The target is a bacterial acetyltransferase.

Target sequence: MFREDLLKSDRIRITALKEEDIETITKWYEDTNFLRVFDFNPSAPKTVWKIREWLMEEVSNSNNYFFAIRKKDENKILGYVEIEKISWSNGVGGIAIGIGDSSEWGKGYGSEALFLVMDFAFRELNLHRLQLITISYNERAIKSYEKLGFKKEGIYREAVNRDGKRYDIYLYGILKREWEELNKIG

Starting minibinder sequence: SKALEKVEKEREEALAQNNRTMKKQIEKAGGDFAAVLKVLQAKLQKHASIAETYFKKAAEVREEEKKKQQ

The two are predicted to dock like this:
Amino acid sequence: MFREDLLKSDRIRITALKEEDIETITKWYEDTNFLRVFDFNPSAPKTVWKIREWLMEEVSNSNNYFFAIRKKDENKILGYVEIEKISWSNGVGGIAIGIGDSSEWGKGYGSEALFLVMDFAFRELNLHRLQLITISYNERAIKSYEKLGFKKEGIYREAVNRDGKRYDIYLYGILKREWEELNKIG
Amino acid sequence: SKALEKVEKEREEALAQNNRTMKKQIEKAGGDFAAVLKVLQAKLQKHASIAETYFKKAAEVREEEKKKQQ
């Protein structure tokens, strides 16, 4: 029997990306709330064709792991989480995550998915370190990252221009031994 | 232990081979997105198989070394 669910918890399941997900993802990139927190580059794709091209590039890269987030009993994609730009020789990977439907924000789905993928990255991929960046005004995401054990390591000052204002990019990292200690894994 | 290091190196080689297989299959897919998604699914399934195989091998080595200490 084929197993669609690669990782799962009580409320969510992590799967591969499916072709039917493209339409839903495209609609997220039409949502200004989503774009404000997840689009660091305003040249991000805005049509179905551009979204498909971007996703093709992400999933084709063997140094990336692109996952779809779904609610346990639903097929519709809720969000994505990606381990990106993995340096196998250094054991380092980047994290990108987004919950596309803003009505689902604040329910802990992103944190649950991130925990599952962090576990995969540290245990299955044997990575030494995970890292990410976020825009300074993304307070909900910052709280989630810090709760999961990410440490703030730096600031790219005024690296984002949004609506005529300059914002910082915050740099976060976590080491495998720190993750294991927080989760009491020997 | 050197036995556990050998198992880990074999696991890493298997994962690297899985990535090389993915790269070849992506080239063969020729820009067909549905085919690319199937290749991704196969990579993830093979990764799970490799993880299970080498988890079992490491457990066998640990048990063997535990018996030698007795």

All structures and binding outcomes described here come from computational prediction, and none has been measured.

The first variant carries Asp32Tyr, with the starting design as the template. Binder Asp32 lies in the loop between the binder's two helices and only grazes target Met56. Computed binding goes down, and the template is unchanged. The variant cannot be placed on the target with confidence, so no specific contact explains why a bulky aromatic ring does less well here than a small acidic side chain.

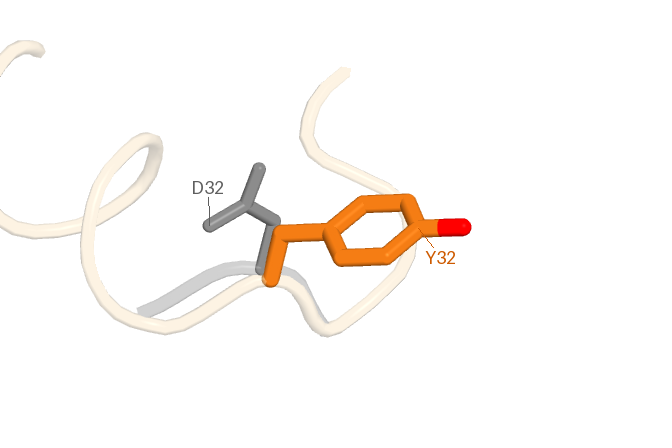
Close-up of Asp32Tyr, with the old side chain in gray and the new one in orange; target residues, blue in close-ups, are too distant to be drawn here. Only one of the repeated predictions is pictured each time, with dashes for its possible hydrogen bonds; only those that persist from model to model count as bonds in the text.

Lys23Leu alters a residue of the binder's first helix that rests against Ser62, in a target loop. Predicted affinity falls, and Lys23 is retained. No reliable bound structure is obtained for the leucine variant. One possibility is that a flexible side chain with a charged tip suits the polar surroundings of the serine better than a branched hydrocarbon does.

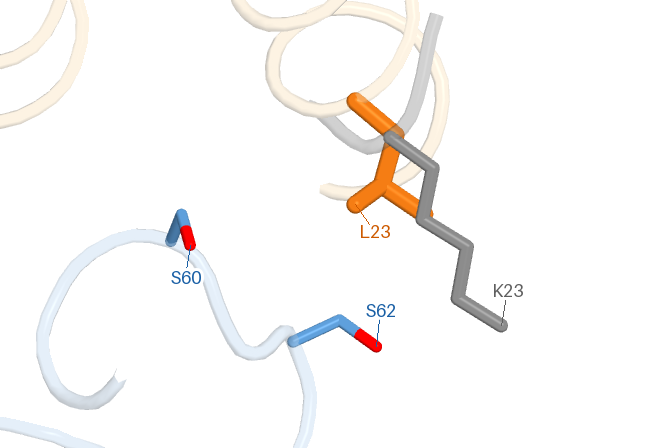
Binder substitution Lys23Leu, shown with target Ser60 and Ser62.

In Arg11Pro, the residue replaced is a first-helix arginine that donates a hydrogen bond to the backbone of target Glu124. The substitution lowers computed binding and is not kept. Although the resulting pose is uncertain, general chemistry suggests two costs. Proline cannot supply the side-chain hydrogen bond, and its ring and missing amide hydrogen tend to distort a helix.

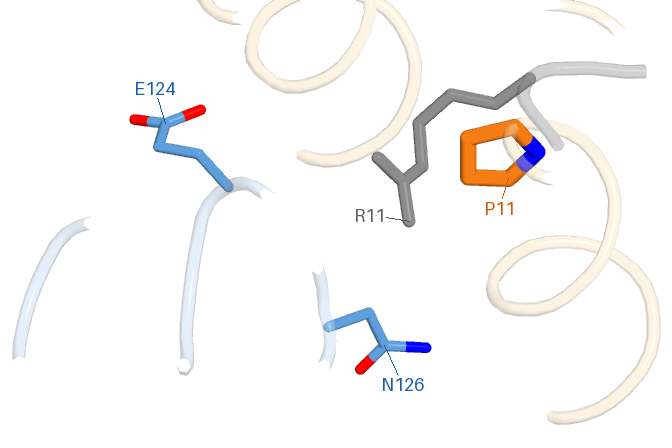
Arg11Pro on the binder, beside target Glu124 and Asn126.

Glu8Asn shortens and neutralizes a first-helix side chain that makes only marginal contact with Asn126, in a target loop. Predicted affinity stays about level, and the template keeps Glu8. The contacts of the asparagine cannot be assigned reliably, but the outcome suggests that this template depends little on a negative charge at position 8.

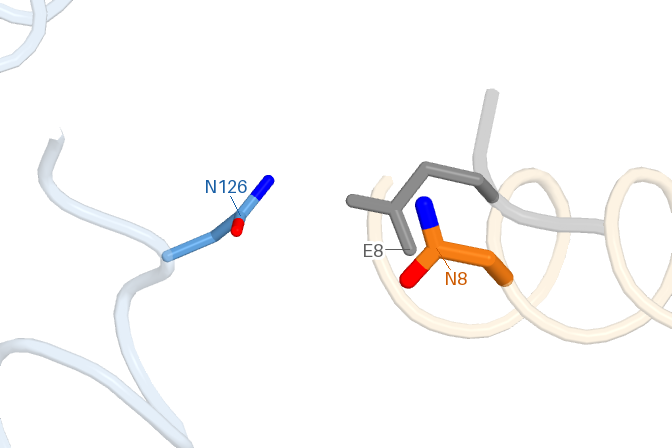
The Glu8Asn site, with target Asn126.

Ala51Arg places a long, positively charged side chain in the binder's second helix, where alanine scarcely reaches target Glu124. Computed binding goes up sharply, and this variant becomes the template. Arg51 lies against target Glu124, forms a salt bridge with it and donates a hydrogen bond to the backbone of target Leu6. Elsewhere, binder Glu12 gains a hydrogen bond to target Asn126, while binder Val36, Leu44 and Gln45 lose their packing against target Met56, Leu6 and Phe2, respectively. The new polar interactions probably outweigh these losses, since arginine has the reach and the donor groups to engage a target helix and a strand at once.

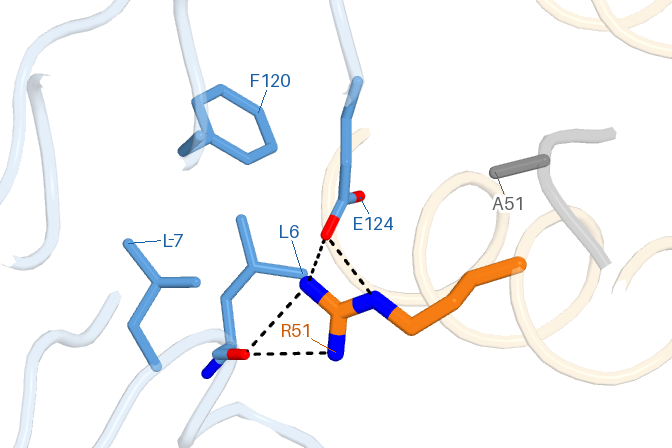
Ala51Arg among target Leu6, Leu7, Phe120 and Glu124.

Ile26Leu exchanges one isomer for another in the first helix, where isoleucine sits against target Ser60. Relative to the new template, predicted affinity falls, so Ile26 stays. Leucine still meets Ser60, and binder Val36 gains a contact with target Val59. These contacts do not account for the decline, which may reflect a subtler preference for the shape of isoleucine.

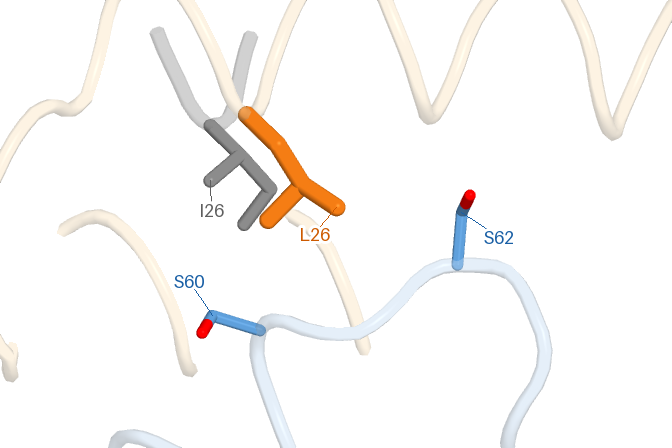
Ile26Leu, drawn with target Ser60 and Ser62.

Arg51Ile puts a branched hydrophobic residue in place of the arginine that pairs with target Glu124 and bonds to the backbone of target Leu6. Computed binding goes down, and the template retains Arg51. Isoleucine still leans on Glu124 but makes neither polar interaction. The packing contacts that binder Val36, Leu44 and Gln45 lost with Ala51Arg return, yet do not compensate. The advantage of arginine therefore seems to come from its charge and hydrogen bonding more than from simply filling space.

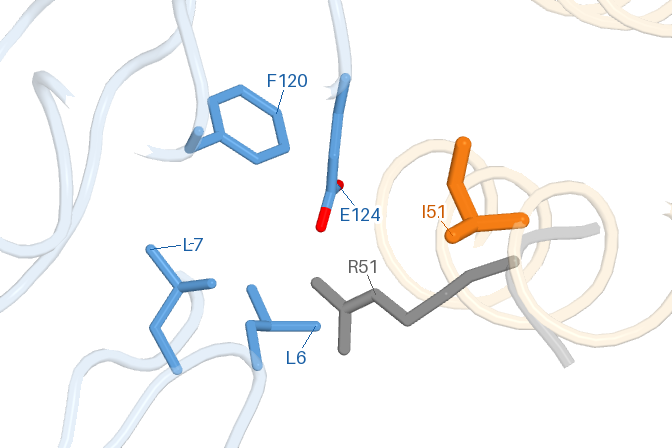
Arg51Ile, with target Leu6, Leu7, Phe120 and Glu124 around it.

Lys23Val returns to the first-helix lysine that lies against target Ser62. Predicted affinity falls, and the substitution is set aside. The shorter valine only brushes the serine, and its branching close to the backbone is generally less favorable in a helix. As leucine also lowers computed binding here, the shared explanation may be the loss of lysine's reach or its polar end.

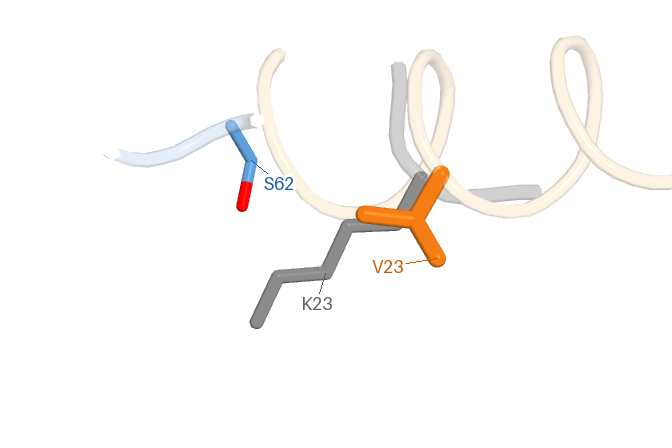
Lys23Val next to target Ser62.

Gly31Phe adds an aromatic side chain to the binder's connecting loop, at a glycine in slight contact with target Met56. The result is a drop in computed binding, and Gly31 remains. Despite its size, phenylalanine makes no more than the same glancing contact. The loop may rely on backbone angles that glycine adopts easily, in which case the ring would bring strain without useful packing.

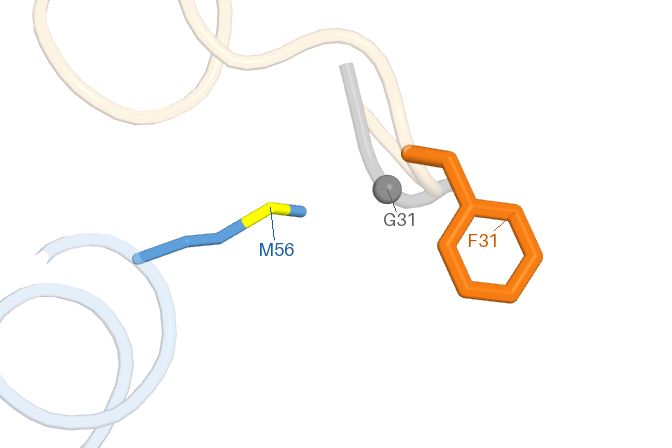
Gly31Phe, shown with target Met56.

Leu37Asp introduces a carboxylate into the second helix, where leucine nestles against target Leu17, Lys18 and Glu19. Predicted affinity falls steeply, and Leu37 is kept. The prediction gives no dependable arrangement of the complex. Aspartate probably sacrifices the nonpolar packing against this stretch of the target, and its charge could be repelled by target Glu19.

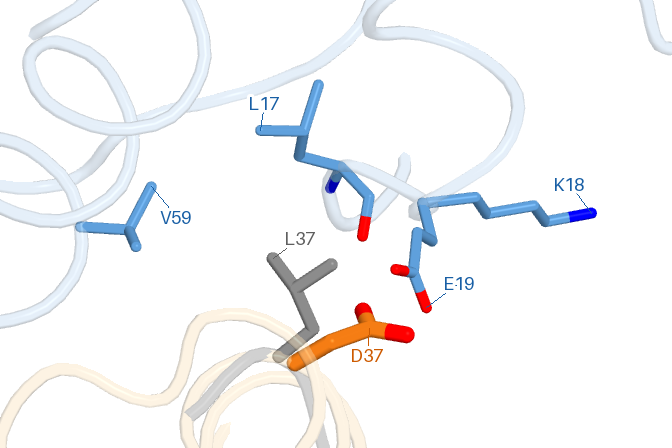
Leu37Asp superimposed on the template's pose, with target Leu17, Lys18, Glu19 and Val59.

His47Arg changes a second-helix residue that contacts the ring of target Phe120 and forms a hydrogen bond with target Glu124. Computed binding goes down by a wide margin, leaving the template as it is. With no trustworthy pose for the variant, the reason can only be inferred. The compact histidine ring may fit a space that cannot take the longer arginine, even with an acidic partner nearby.

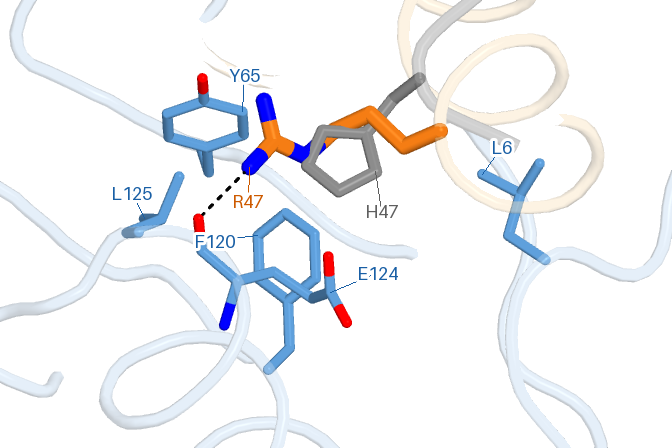
His47Arg amid target Leu6, Tyr65, Phe120, Glu124 and Leu125.

Phe33Glu affects the beginning of the second helix, where the phenyl ring is seated against Ile22, Arg52, Leu55 and Met56, all in target helices. A large fall in predicted affinity follows, and Phe33 stays. The variant has no well-defined binding position. This largely hydrophobic patch probably needs a broad nonpolar partner, and any attraction to target Arg52 appears insufficient to offset the cost of putting a charge there.

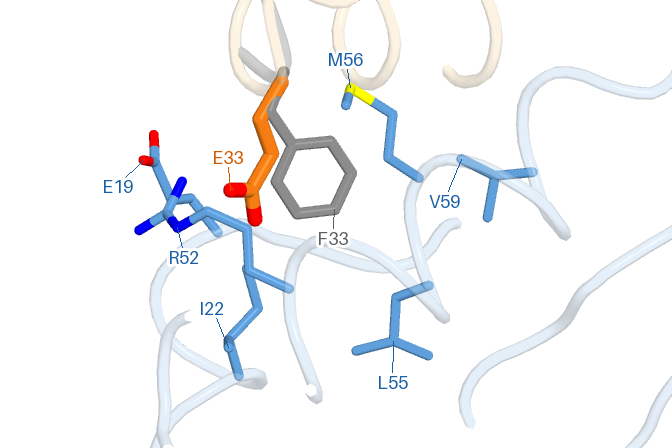
Phe33Glu overlaid on the template's pose, with target Glu19, Ile22, Arg52, Leu55, Met56 and Val59.

Met22Asn puts a shorter, polar side chain in the first helix, where methionine lies across target Ser60 and Ser62. Predicted affinity rises, and the variant becomes the template, now carrying Met22Asn+Ala51Arg. Asn22 makes only light contact with Ser62, while binder Val36 comes to rest against target Val59. A small amide may suit the serine-rich surface better than methionine does. The contacts alone do not settle the matter, since the same Val36 contact also appears with Ile26Leu, which lowers computed binding.

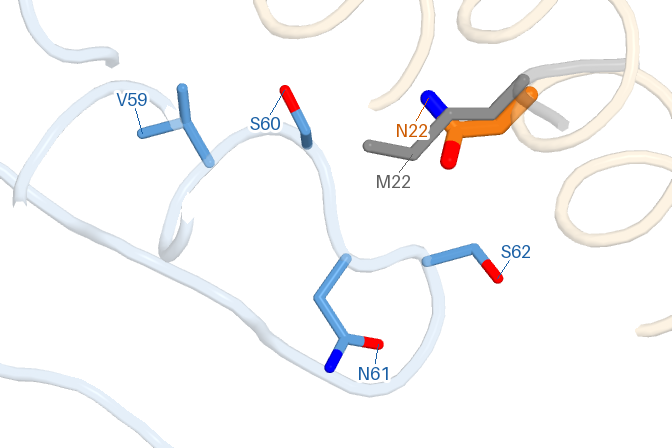
Met22Asn alongside target Val59, Ser60, Asn61 and Ser62.

Asn19Tyr enlarges a first-helix residue that, in this template, just skims target Ser62 and Trp88. Computed binding goes down markedly, and Asn19 is retained. The tyrosine variant cannot be positioned reliably, and the loss of such light contacts does not explain so large an effect. There may be too little room for an aromatic ring between the helix and these target loops.

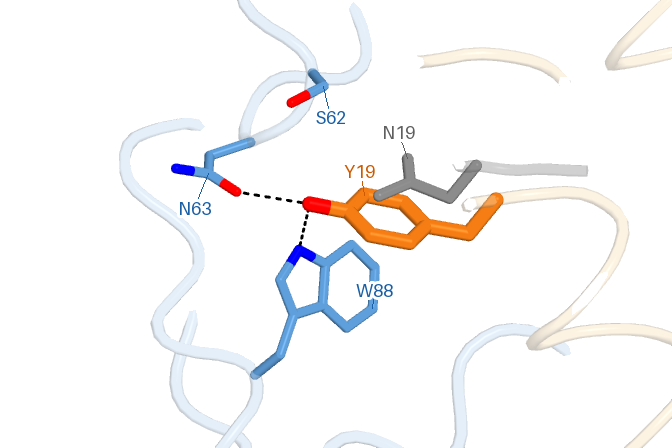
Asn19Tyr, with target Ser62, Asn63 and Trp88.

Arg51Glu reverses the charge of the binder residue that forms the salt bridge to target Glu124 and the hydrogen bond to the target Leu6 backbone. Predicted affinity falls far below that of the template, which keeps Arg51. No confident structure of the complex emerges, but glutamate can replace neither interaction and would be expected to repel Glu124. Together with the alanine and isoleucine results, this points to a preference for a positively charged hydrogen-bond donor.

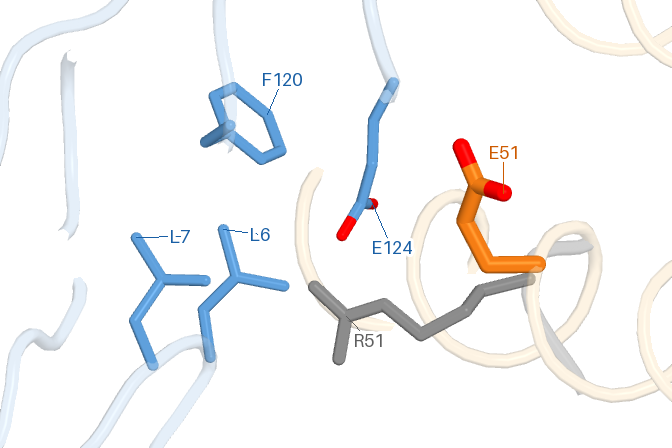
Arg51Glu laid over the template's pose, with target Leu6, Leu7, Phe120 and Glu124.

Leu40Asn substitutes an amide of similar size for a second-helix leucine that touches target Val59. Computed binding goes up, and the substitution joins the template. Asn40 preserves the Val59 contact, while binder Asn22 gains a hydrogen bond to target Ser62 and binder Gln41 settles against target Ala16. Because Asn40 itself makes no new contact, the benefit may be indirect, perhaps through a small adjustment in how the two helices sit on the target.

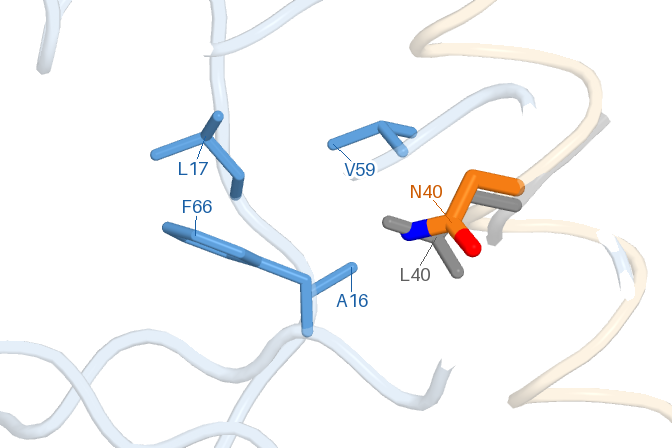
Leu40Asn near target Ala16, Leu17, Val59 and Phe66.

The best design of the series is Met22Asn+Leu40Asn+Ala51Arg. Its predicted affinity is far above that of the starting design, and its interface is modelled with confidence.

Final minibinder sequence: SKALEKVEKEREEALAQNNRTNKKQIEKAGGDFAAVLKVNQAKLQKHASIRETYFKKAAEVREEEKKKQQ

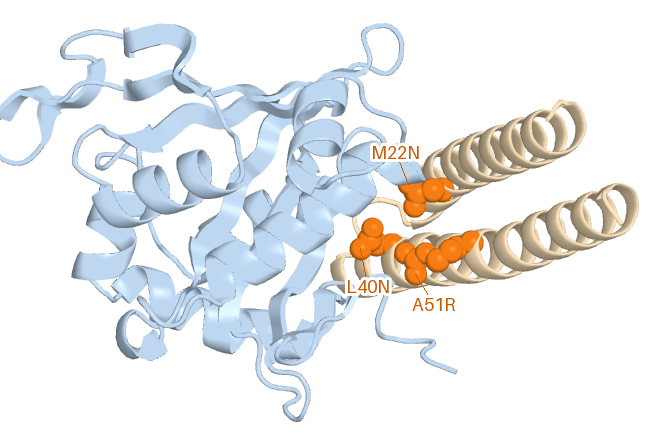
The whole final complex, with the target in pale blue, the binder in pale orange and the side chains that differ from the start as orange spheres.

Against this target, the predictions favor a binder whose second helix combines hydrophobic anchors with well-placed polar groups. Binder Phe33 supplies a large nonpolar ring for target Ile22, Arg52, Leu55 and Met56, and binder Leu37 an aliphatic side chain for target Leu17 and Glu19. Further along, a compact His47 meets target Leu6, Phe120 and Glu124, and a long, positive Arg51 links Glu124 to the Leu6 backbone. Between these sites, asparagine is preferred to leucine at binder position 40. Binder Val36, Gln41, Lys43 and Leu44 also line the modelled interface, although no variant tests them.

On the first helix, the predictions mostly favor polar side chains: Arg11 for the backbone of target Glu124, and Asn22 and Lys23 near target Ser62. Binder Glu8 and Glu12 form hydrogen bonds with target Asn126, though position 8 tolerates asparagine in the starting design, and isoleucine is preferred to leucine at position 26. The changes most strongly disfavored in computed binding are acidic residues at binder positions 33, 37 and 51, arginine at 47 and tyrosine at 19. The predictions also argue against proline at 11, leucine or valine at 23, isoleucine at 51, and aromatic rings at loop positions 31 and 32.